# Designing a minibinder for the GB1/RHD3-type G domain of Entamoeba histolytica protein SEY1 homolog 1

Target: GFNYNMLSILGPQNSGKSTLLNYLFDTDFAVLNEKNGRQRTTRGVWLGLVGDRKDIIIMDLEGSDGSIREDDLSFERKISLFSLSVCSVLMVNIWSHDVGRYGASNMSLLKNIFELNLQLFQKEDSPKTLILFVIRDRDQRKPFENTKSVLLEDIMKIWESVARPECFKRAPIDKFFDLEFTSLPHFKHDKELFIQEAKELKKRFDCKNQNTYFRPIY

Starting binder: MTKSERAFLKFMLAVVRFVIANGVLKLDVDDGDHVDVYRYDPDAPDGISGRISAPLSPDADLSDEEIDALLQKILDQR

Co-folded model of the target and the binder:
């Protein structure tokens, strides 16, 4: 049983994950990475104990450089298996301007997670993992529902493309995962609004809140 | 699931338990020919206060106690 809440975060290189993590969890991942430069390997995964009560473990799946190499495919599978086994929340950090333009390799870890879940599914009554899409640099001029709908189409294309056992050939994604979507405004151009909305989003990672993202309270 | 994957999951569970038990701020885990674990410390000159390397073979079946002992070595470094 869990005594702690675990989440993984993924997103493409230069997706602003450090900024997001800093404002949600008061982490300093970017500063520590800068001290090490590129001397550290590019294949690592970062783990940290965070939260106001030190009750949240974050796992940054794509590291600081975000590179994917052929010799890293075994590691990607291993870290995806681990994440699926222990994390109740998978946070996907994505730029608004990348929504709808996406069929690219930027989602390789998510594709692995979908595939592994379908191939290894053993229990249908367990709480479902939440995939939380955090859409960055929200365009204030557009209804968020339009951006959400386009992103969902991209996600469903990935879901339909993954290898699966015959018994799950037509299984809907909501049998295996909960999906939620949120957004944050532009960090630099709308900084005051960003800070305000990030503060509200942070409350969703408190397991004592009724609307917590963490699974399940009762 | 392969033997190598199972060994990795066992090691990573031990890392999580280690983080919880010791309140470690940040670890970097890298898996290549060895599993390398780095302990980050903002007060250290290069941001790293400890390193261990575990030669995890897919066929080596380290006990939870052996893995915990390896991880404990990272705390003994300063």
């Amino acid at each position: 049983g869990f005594n702690y809440n675990m989440l993984s975060i993924l997103g493409p290189q230069n997706s602003g994950k450090s900024t997001l993590l800093n404002y949600l969890f008061d982490t300093d991942f970017a500063v520590l990475n800068e001290k090490n430069g590129r001397q550290r390997t590019t294949r690592g995964v970062w783990l940290g104990l965070v939260g106001d009560r030190k009750d949240i473990i974050i796992m940054d799946l794509e590291g600081s450089d975000g590179s994917i190499r052929e010799d890293d495919l075994s590691f990607e599978r291993k870290i995806s298996l681990f994440s699926l086994s222990v994390c109740s929340v998978l946070m996907v950090n994505i730029w608004s301007h990348d929504v709808g333009r996406y069929g690219a390799s930027n989602m390789s870890l998510l594709k692995n997670i979908f595939e592994l879940n379908l191939q290894l599914f053993q229990k249908e009554d367990s709480p479902k993992t939440l995939i939380l899409f955090v859409i960055r640099d929200r365009d204030q001029r557009k209804p968020f529902e339009n951006t959400k709908s386009v992103l969902l189409e991209d996600i469903m294309k990935i879901w339909e493309s993954v290898a699966r056992p015959e018994c799950f050939k037509r299984a809907p994604i909501d049998k295996f995962f909960d999906l939620e979507f949120t957004s944050l405004p532009h960090f630099k151009h709308d900084k005051e609004l960003f800070i305000q909305e990030a503060k509200e989003l942070k409350k969703r990672f408190d397991c004592k809140n009724q609307n917590t993202y963490f699974r399940p309270i009762y | 699931m392969t033997k190598s994957e199972r060994a990795f999951l066992k090691f990573m569970l031990a890392v999580v338990r280690f983080v919880i038990a010791n309140g470690v701020l940040k670890l970097d885990v890298d898996d290549g020919d060895h599993v390398d674990v780095y302990r980050y410390d903002p007060d250290a000159p290069d941001g790293i206060s400890g390193r261990i390397s575990a030669p995890l073979s897919p066929d080596a079946d380290l006990s939870d106690e052996e893995i915990d002992a390896l991880l404990q070595k990272i705390l003994d470094q300063r």

The binder's first helix lies against a target helix bearing hydrophobic F75, I79, L81 and F82 and basic R77 and K78. Its first strand pairs with the target's V45–L47 strand.

All structures and binding effects here are computed, not measured. Each mutant is built on and compared with the baseline, the best design so far.

## 1. V24P, K26Y, G32L

Problem: What do V24P, K26Y and G32L do around the binder's first strand?

Solution: The mutant comes out ahead in the prediction and becomes the baseline. Y26 lies along target G44, V45 and W46, where lysine met F29 and W46. P24 also reaches W46, and binder L32 finds target D71. The pose shifts, and L25 replaces L27 as target L47's backbone partner. Covering the tryptophan with rings may help, though no substitution is isolated.

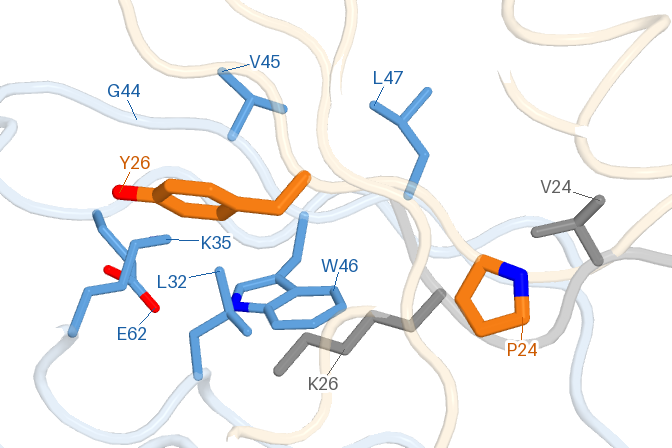
K26Y and V24P near target G44, V45 and W46, the old binder laid onto the new pose, with old side chains gray, new ones orange and target residues blue. Throughout, dashed lines are the polar contacts of just the one model drawn; some don't hold up in repeat predictions, and the text doesn't count them.

## 2. E5D, L9M, K73Q

Problem: How do the helical substitutions E5D, L9M and K73Q fare?

Solution: The predicted effect is slightly positive, and all are kept. The shorter D5 forms salt bridges with target R77 and K78, whereas glutamate bridged only R77. M9 retains leucine's contacts with target L81 and F82, and Q73 stays off the interface.

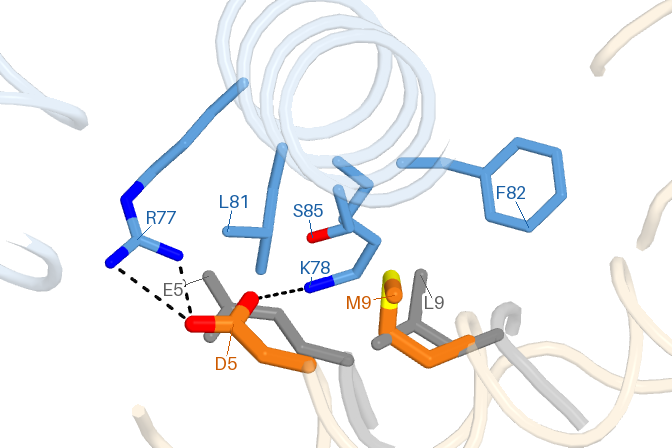
E5D and L9M beside target R77, K78, L81 and F82.

## 3. I48K

Problem: What does I48K do in the third strand?

Solution: It is expected to enhance affinity slightly, and joins the baseline. Isoleucine had no stable partner, but lysine reaches target W46, plausibly laying its long aliphatic stem against the ring.

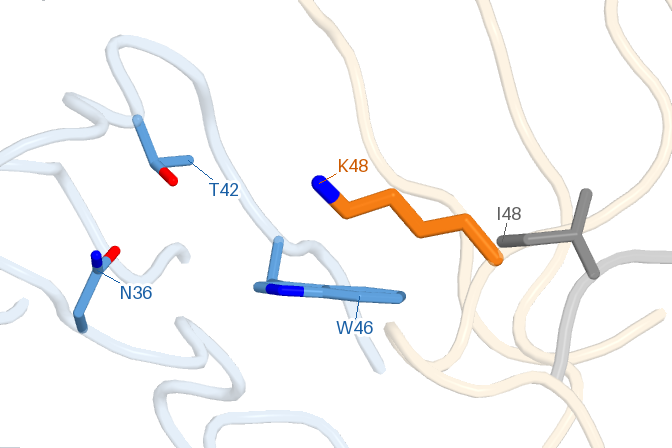
I48K near target N36, T42 and W46.

## 4. F8Q, Y40M, K48M

Problem: What follows from F8Q, Y40M and K48M?

Solution: The mutant underperforms in silico. In a shifted pose, Q8 loses target I79, M40 loses target D28 and F29, and M48 leaves W46 for target K35. Removing aromatic rings probably weakens packing on both helix and sheet.

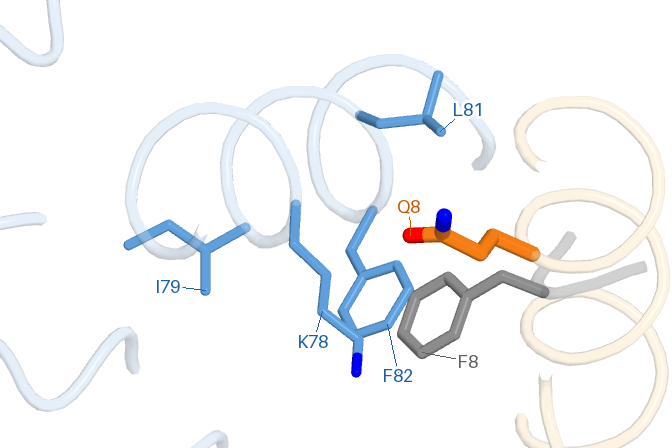
F8Q among target K78, I79, L81 and F82.

## 5. T2K, V19W, L25I, Y40I

Problem: Where do T2K, V19W, L25I and Y40I leave the binder?

Solution: It comes out far behind in the prediction. No reliable pose emerges, so contacts cannot explain why. Baseline V19 sits against target L47 and G48, where tryptophan might be too bulky.

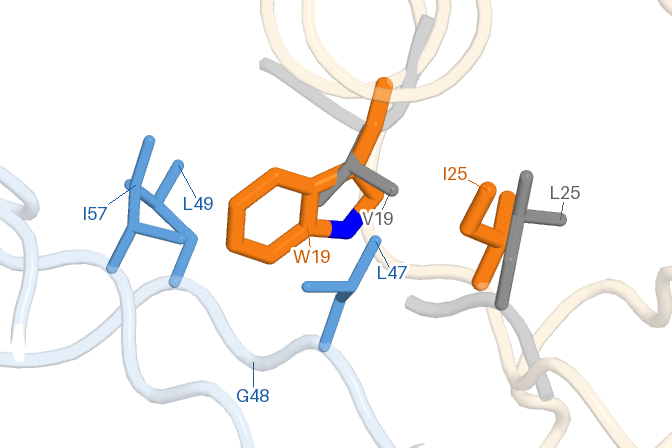
V19W and L25I with target L47, G48, L49 and I57.

## 6. D5E, Y26V, D30E

Problem: How does binding respond to D5E, Y26V and D30E?

Solution: They are expected to reduce affinity. V26 touches target L32 instead of G44–W46, perhaps too short to replace the ring. E5 loses the salt bridge to target K78, and E30 trades target R43 for R40.

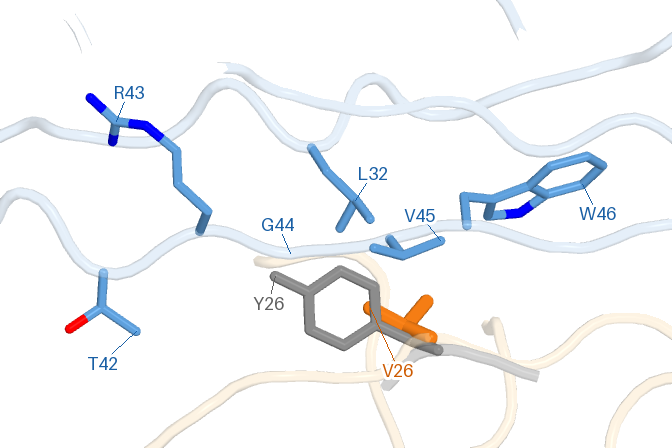
Y26V near target L32, G44, V45 and W46.

## 7. L25I, Y26W, P45L

Problem: What about L25I, Y26W and P45L?

Solution: The predicted effect is negative. I25 preserves the backbone bond to target L47, and L45 reaches target R38. W26 gains target R40 and E62 but loses G44, suggesting that fit matters more than ring size.

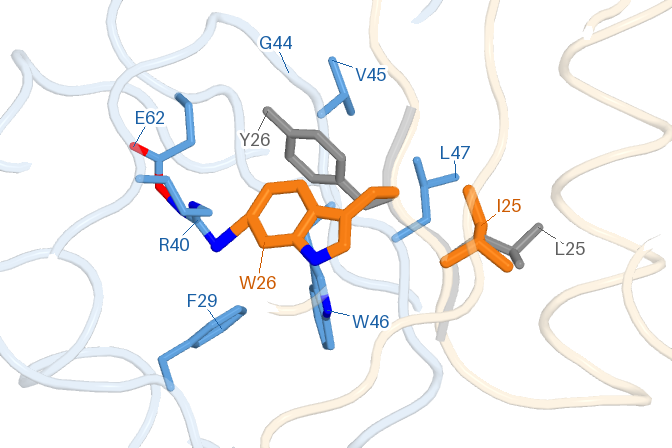
Y26W and L25I near target R40, W46, L47 and E62.

## 8. M1V, V16Q, L32M

Problem: Which way do M1V, V16Q and L32M move the prediction?

Solution: The mutant is expected to be a weaker binder. V1 loses target L81, and Q16 exchanges target F82 for M6 and I57. Placing an amide among hydrophobic residues may outweigh M32's broader contact along target L73–K78.

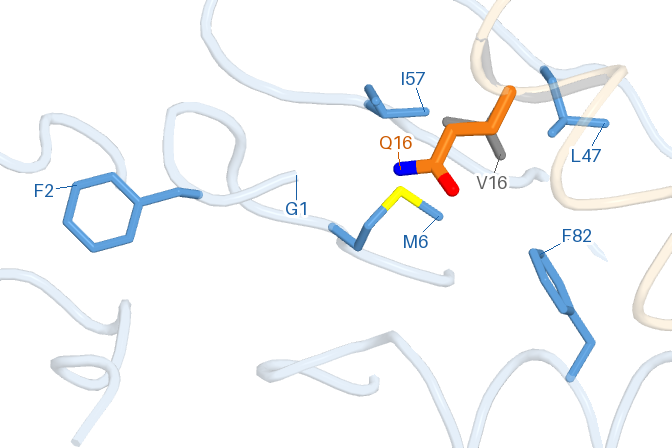
V16Q among target M6, I57 and F82.

## 9. Y26V, L27Y, D33G

Problem: What if Y26V and L27Y move the tyrosine along the strand, alongside D33G?

Solution: This comes out behind in the prediction. Y27 reaches target F75, but V26 keeps only W46 of its former target partners, and binder Y40 loses W46. The new ring apparently cannot compensate.

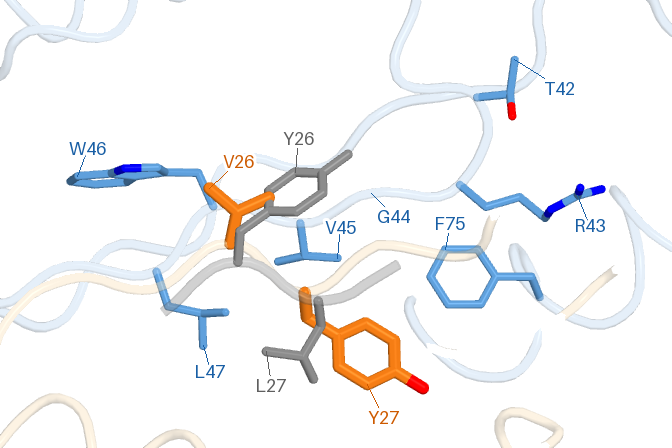
Y26V and L27Y near target V45, W46 and F75.

## 10. M9L, Y26V, L27Y, Y40R

Problem: How do Y26V and L27Y behave with M9L and Y40R?

Solution: The combination underperforms in silico. L9 keeps methionine's partners, and binder R40 hydrogen-bonds to target A30's backbone, but V26 retains only target G44. Y27 meets target L47 as binder M12 loses it, suggesting competition for space.

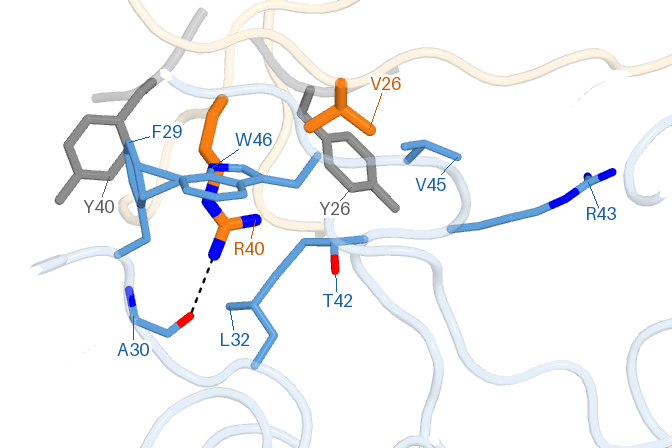
Y40R and Y26V near target F29, A30, L32 and W46.

## 11. P24I, L27Y, D33G

Problem: With Y26 in place, what do P24I, L27Y and D33G do?

Solution: The predicted effect is strongly negative. I24 loses proline's contact with target F29, the pose changes, and Y27 meets target L47 while binder M12 and V15 leave it. Removing proline and adding glycine may also loosen the loops.

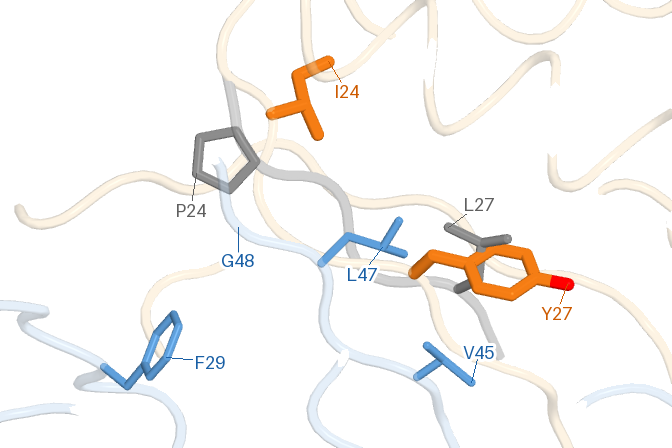
L27Y and P24I near target F29, V45 and L47.

## 12. D5E, L27F, L32G

Problem: What happens with D5E, L27F and L32G?

Solution: They are expected to reduce affinity. F27 nestles among target V45, L47, F75 and I79, yet binder M12 and V15 again lose L47. E5 drops the salt bridge to target K78 and G32 loses target L73, so the cost may be shared.

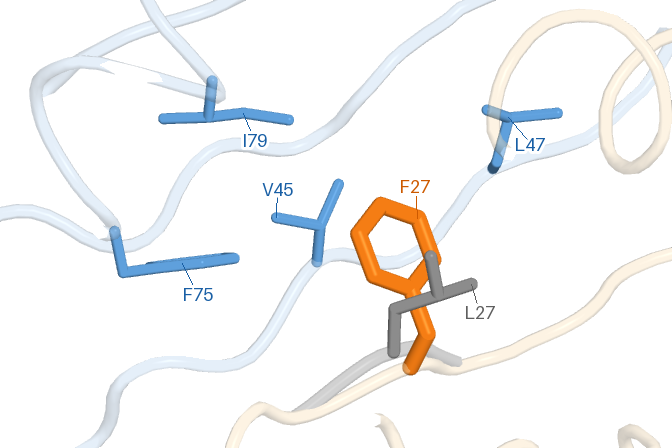
L27F among target V45, L47, F75 and I79.

## 13. L25Q, L27Y, Y40R

Problem: How does the sheet respond to L25Q, L27Y and Y40R?

Solution: The mutant is expected to be a much weaker binder. Q25 bonds to target W46 instead of pairing with L47, which Y27 now touches. Binder R40 keeps target D28 but loses F29 and W46. The binder repositions, and disrupted strand pairing is a likely cost.

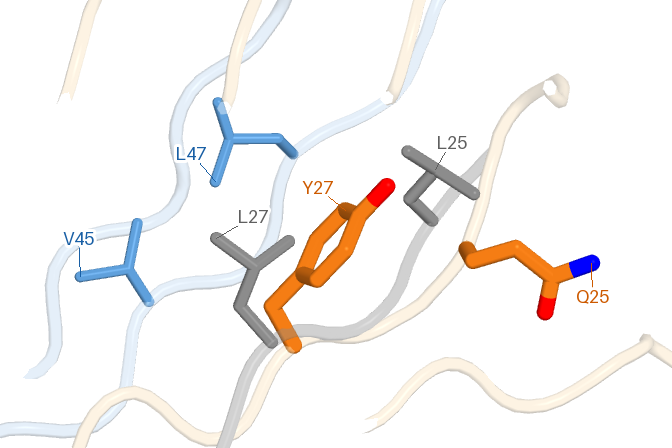
L27Y and L25Q beside target V45 and L47, the old binder laid onto the new pose.

## 14. L25M, Y40F, K48H

Problem: What do L25M, Y40F and K48H bring?

Solution: The mutant falls behind in the prediction. M25 maintains backbone pairing, but F40 and H48 both leave target W46, with F40 moving to target A30. Tyrosine's hydroxyl and lysine's reach may help position this face.

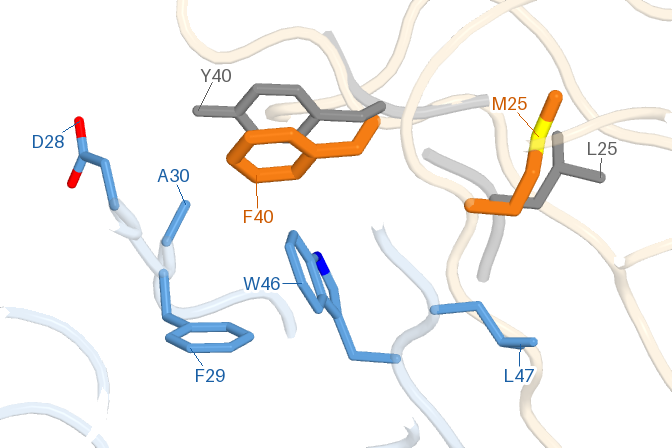
Y40F and L25M near target F29, A30, W46 and L47.

## 15. L13F

Problem: What does L13F do in the first helix?

Solution: The predicted effect is about neutral, so the baseline stands. The larger ring keeps target F82 and adds V86, apparently fitting without a net gain.

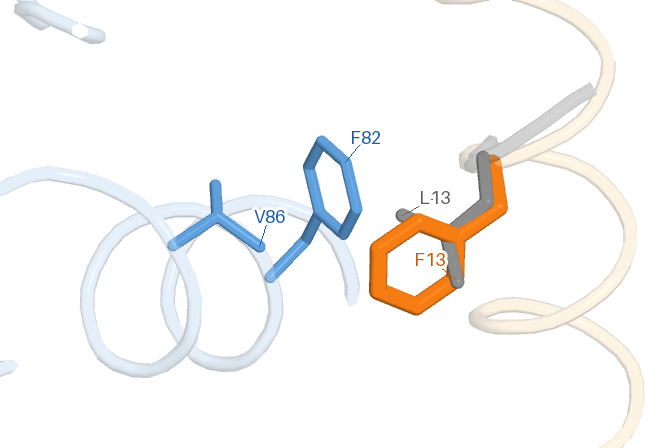
L13F beside target F82 and V86.

## 16. A7V, L13F, D28S, V29P

Problem: What if L13F comes with A7V, D28S and V29P?

Solution: The mutant outperforms the baseline in silico and replaces it. F13 touches target F2, F82 and V86, P29 keeps valine's contact with target F75, S28 only grazes the target, and V7 has no lasting partner. Proline may stiffen the strand, but the contacts single out no cause.

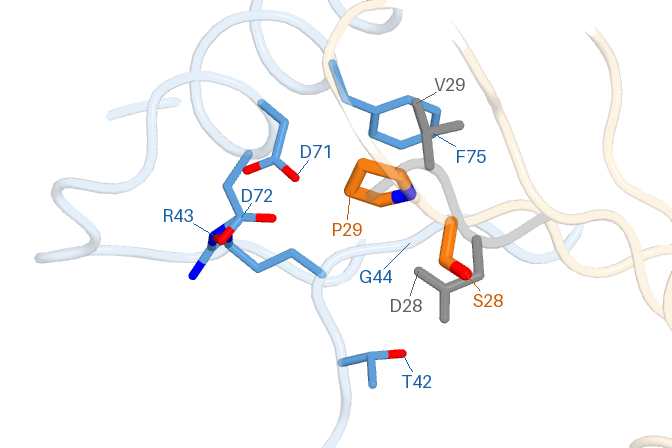
V29P and D28S near target T42, R43, G44 and F75.

## 17. F8E, I20W, L27Y, D31H

Problem: How do F8E, I20W, L27Y and D31H compare?

Solution: The predicted effect is negative. E8 keeps target K78 but loses F75 and I79, as might be expected of a charge on a hydrophobic patch. W20 keeps isoleucine's partners. In the altered pose, Y27 touches target V45 and F82, and H31 hydrogen-bonds to K78.

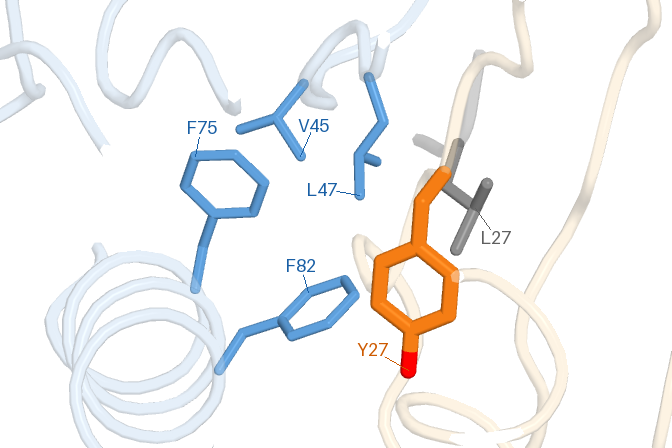
L27Y among target V45, L47, F75 and F82.

## What this target wants

Mutant 16 is the best overall, far ahead of the start in the prediction, with a confidently modelled interface.

Final sequence: MTKSDRVFMKFMFAVVRFVIANGPLYLSPDDLDHVDVYRYDPDAPDGKSGRISAPLSPDADLSDEEIDALLQQILDQR

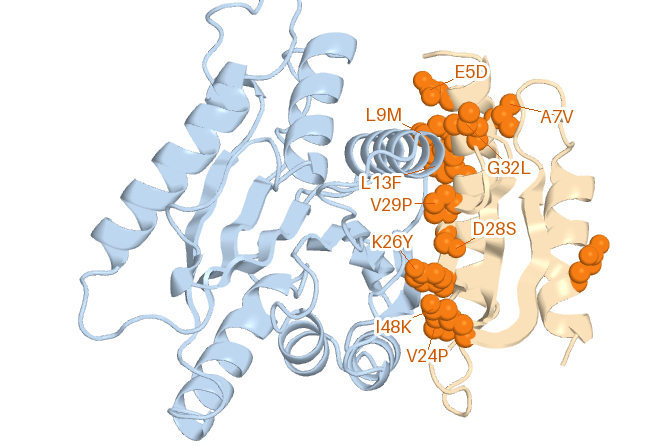
The final complex, target pale blue and binder pale orange, with side chains that differ from the start as orange spheres.

The predictions favor a hydrophobic face on the binder's first helix. F8, M9, M12 and F13 cover the target's F75–V86 helix, while V15, V16, V19 and I20 extend across target L47, M6 and I57. At the edge, binder S4 and D5 supply polar partners for target K78 and R77.

They also favor backbone pairing of binder L25 and L27 with target L47 and V45, and a collar around target W46: proline at binder position 24, tyrosines at 26 and 40, and lysine at 48.

They disfavor polar residues at binder positions 8 and 16, aromatics at 27, and replacements for L25, Y26 or Y40, although each of these was tried only alongside other substitutions.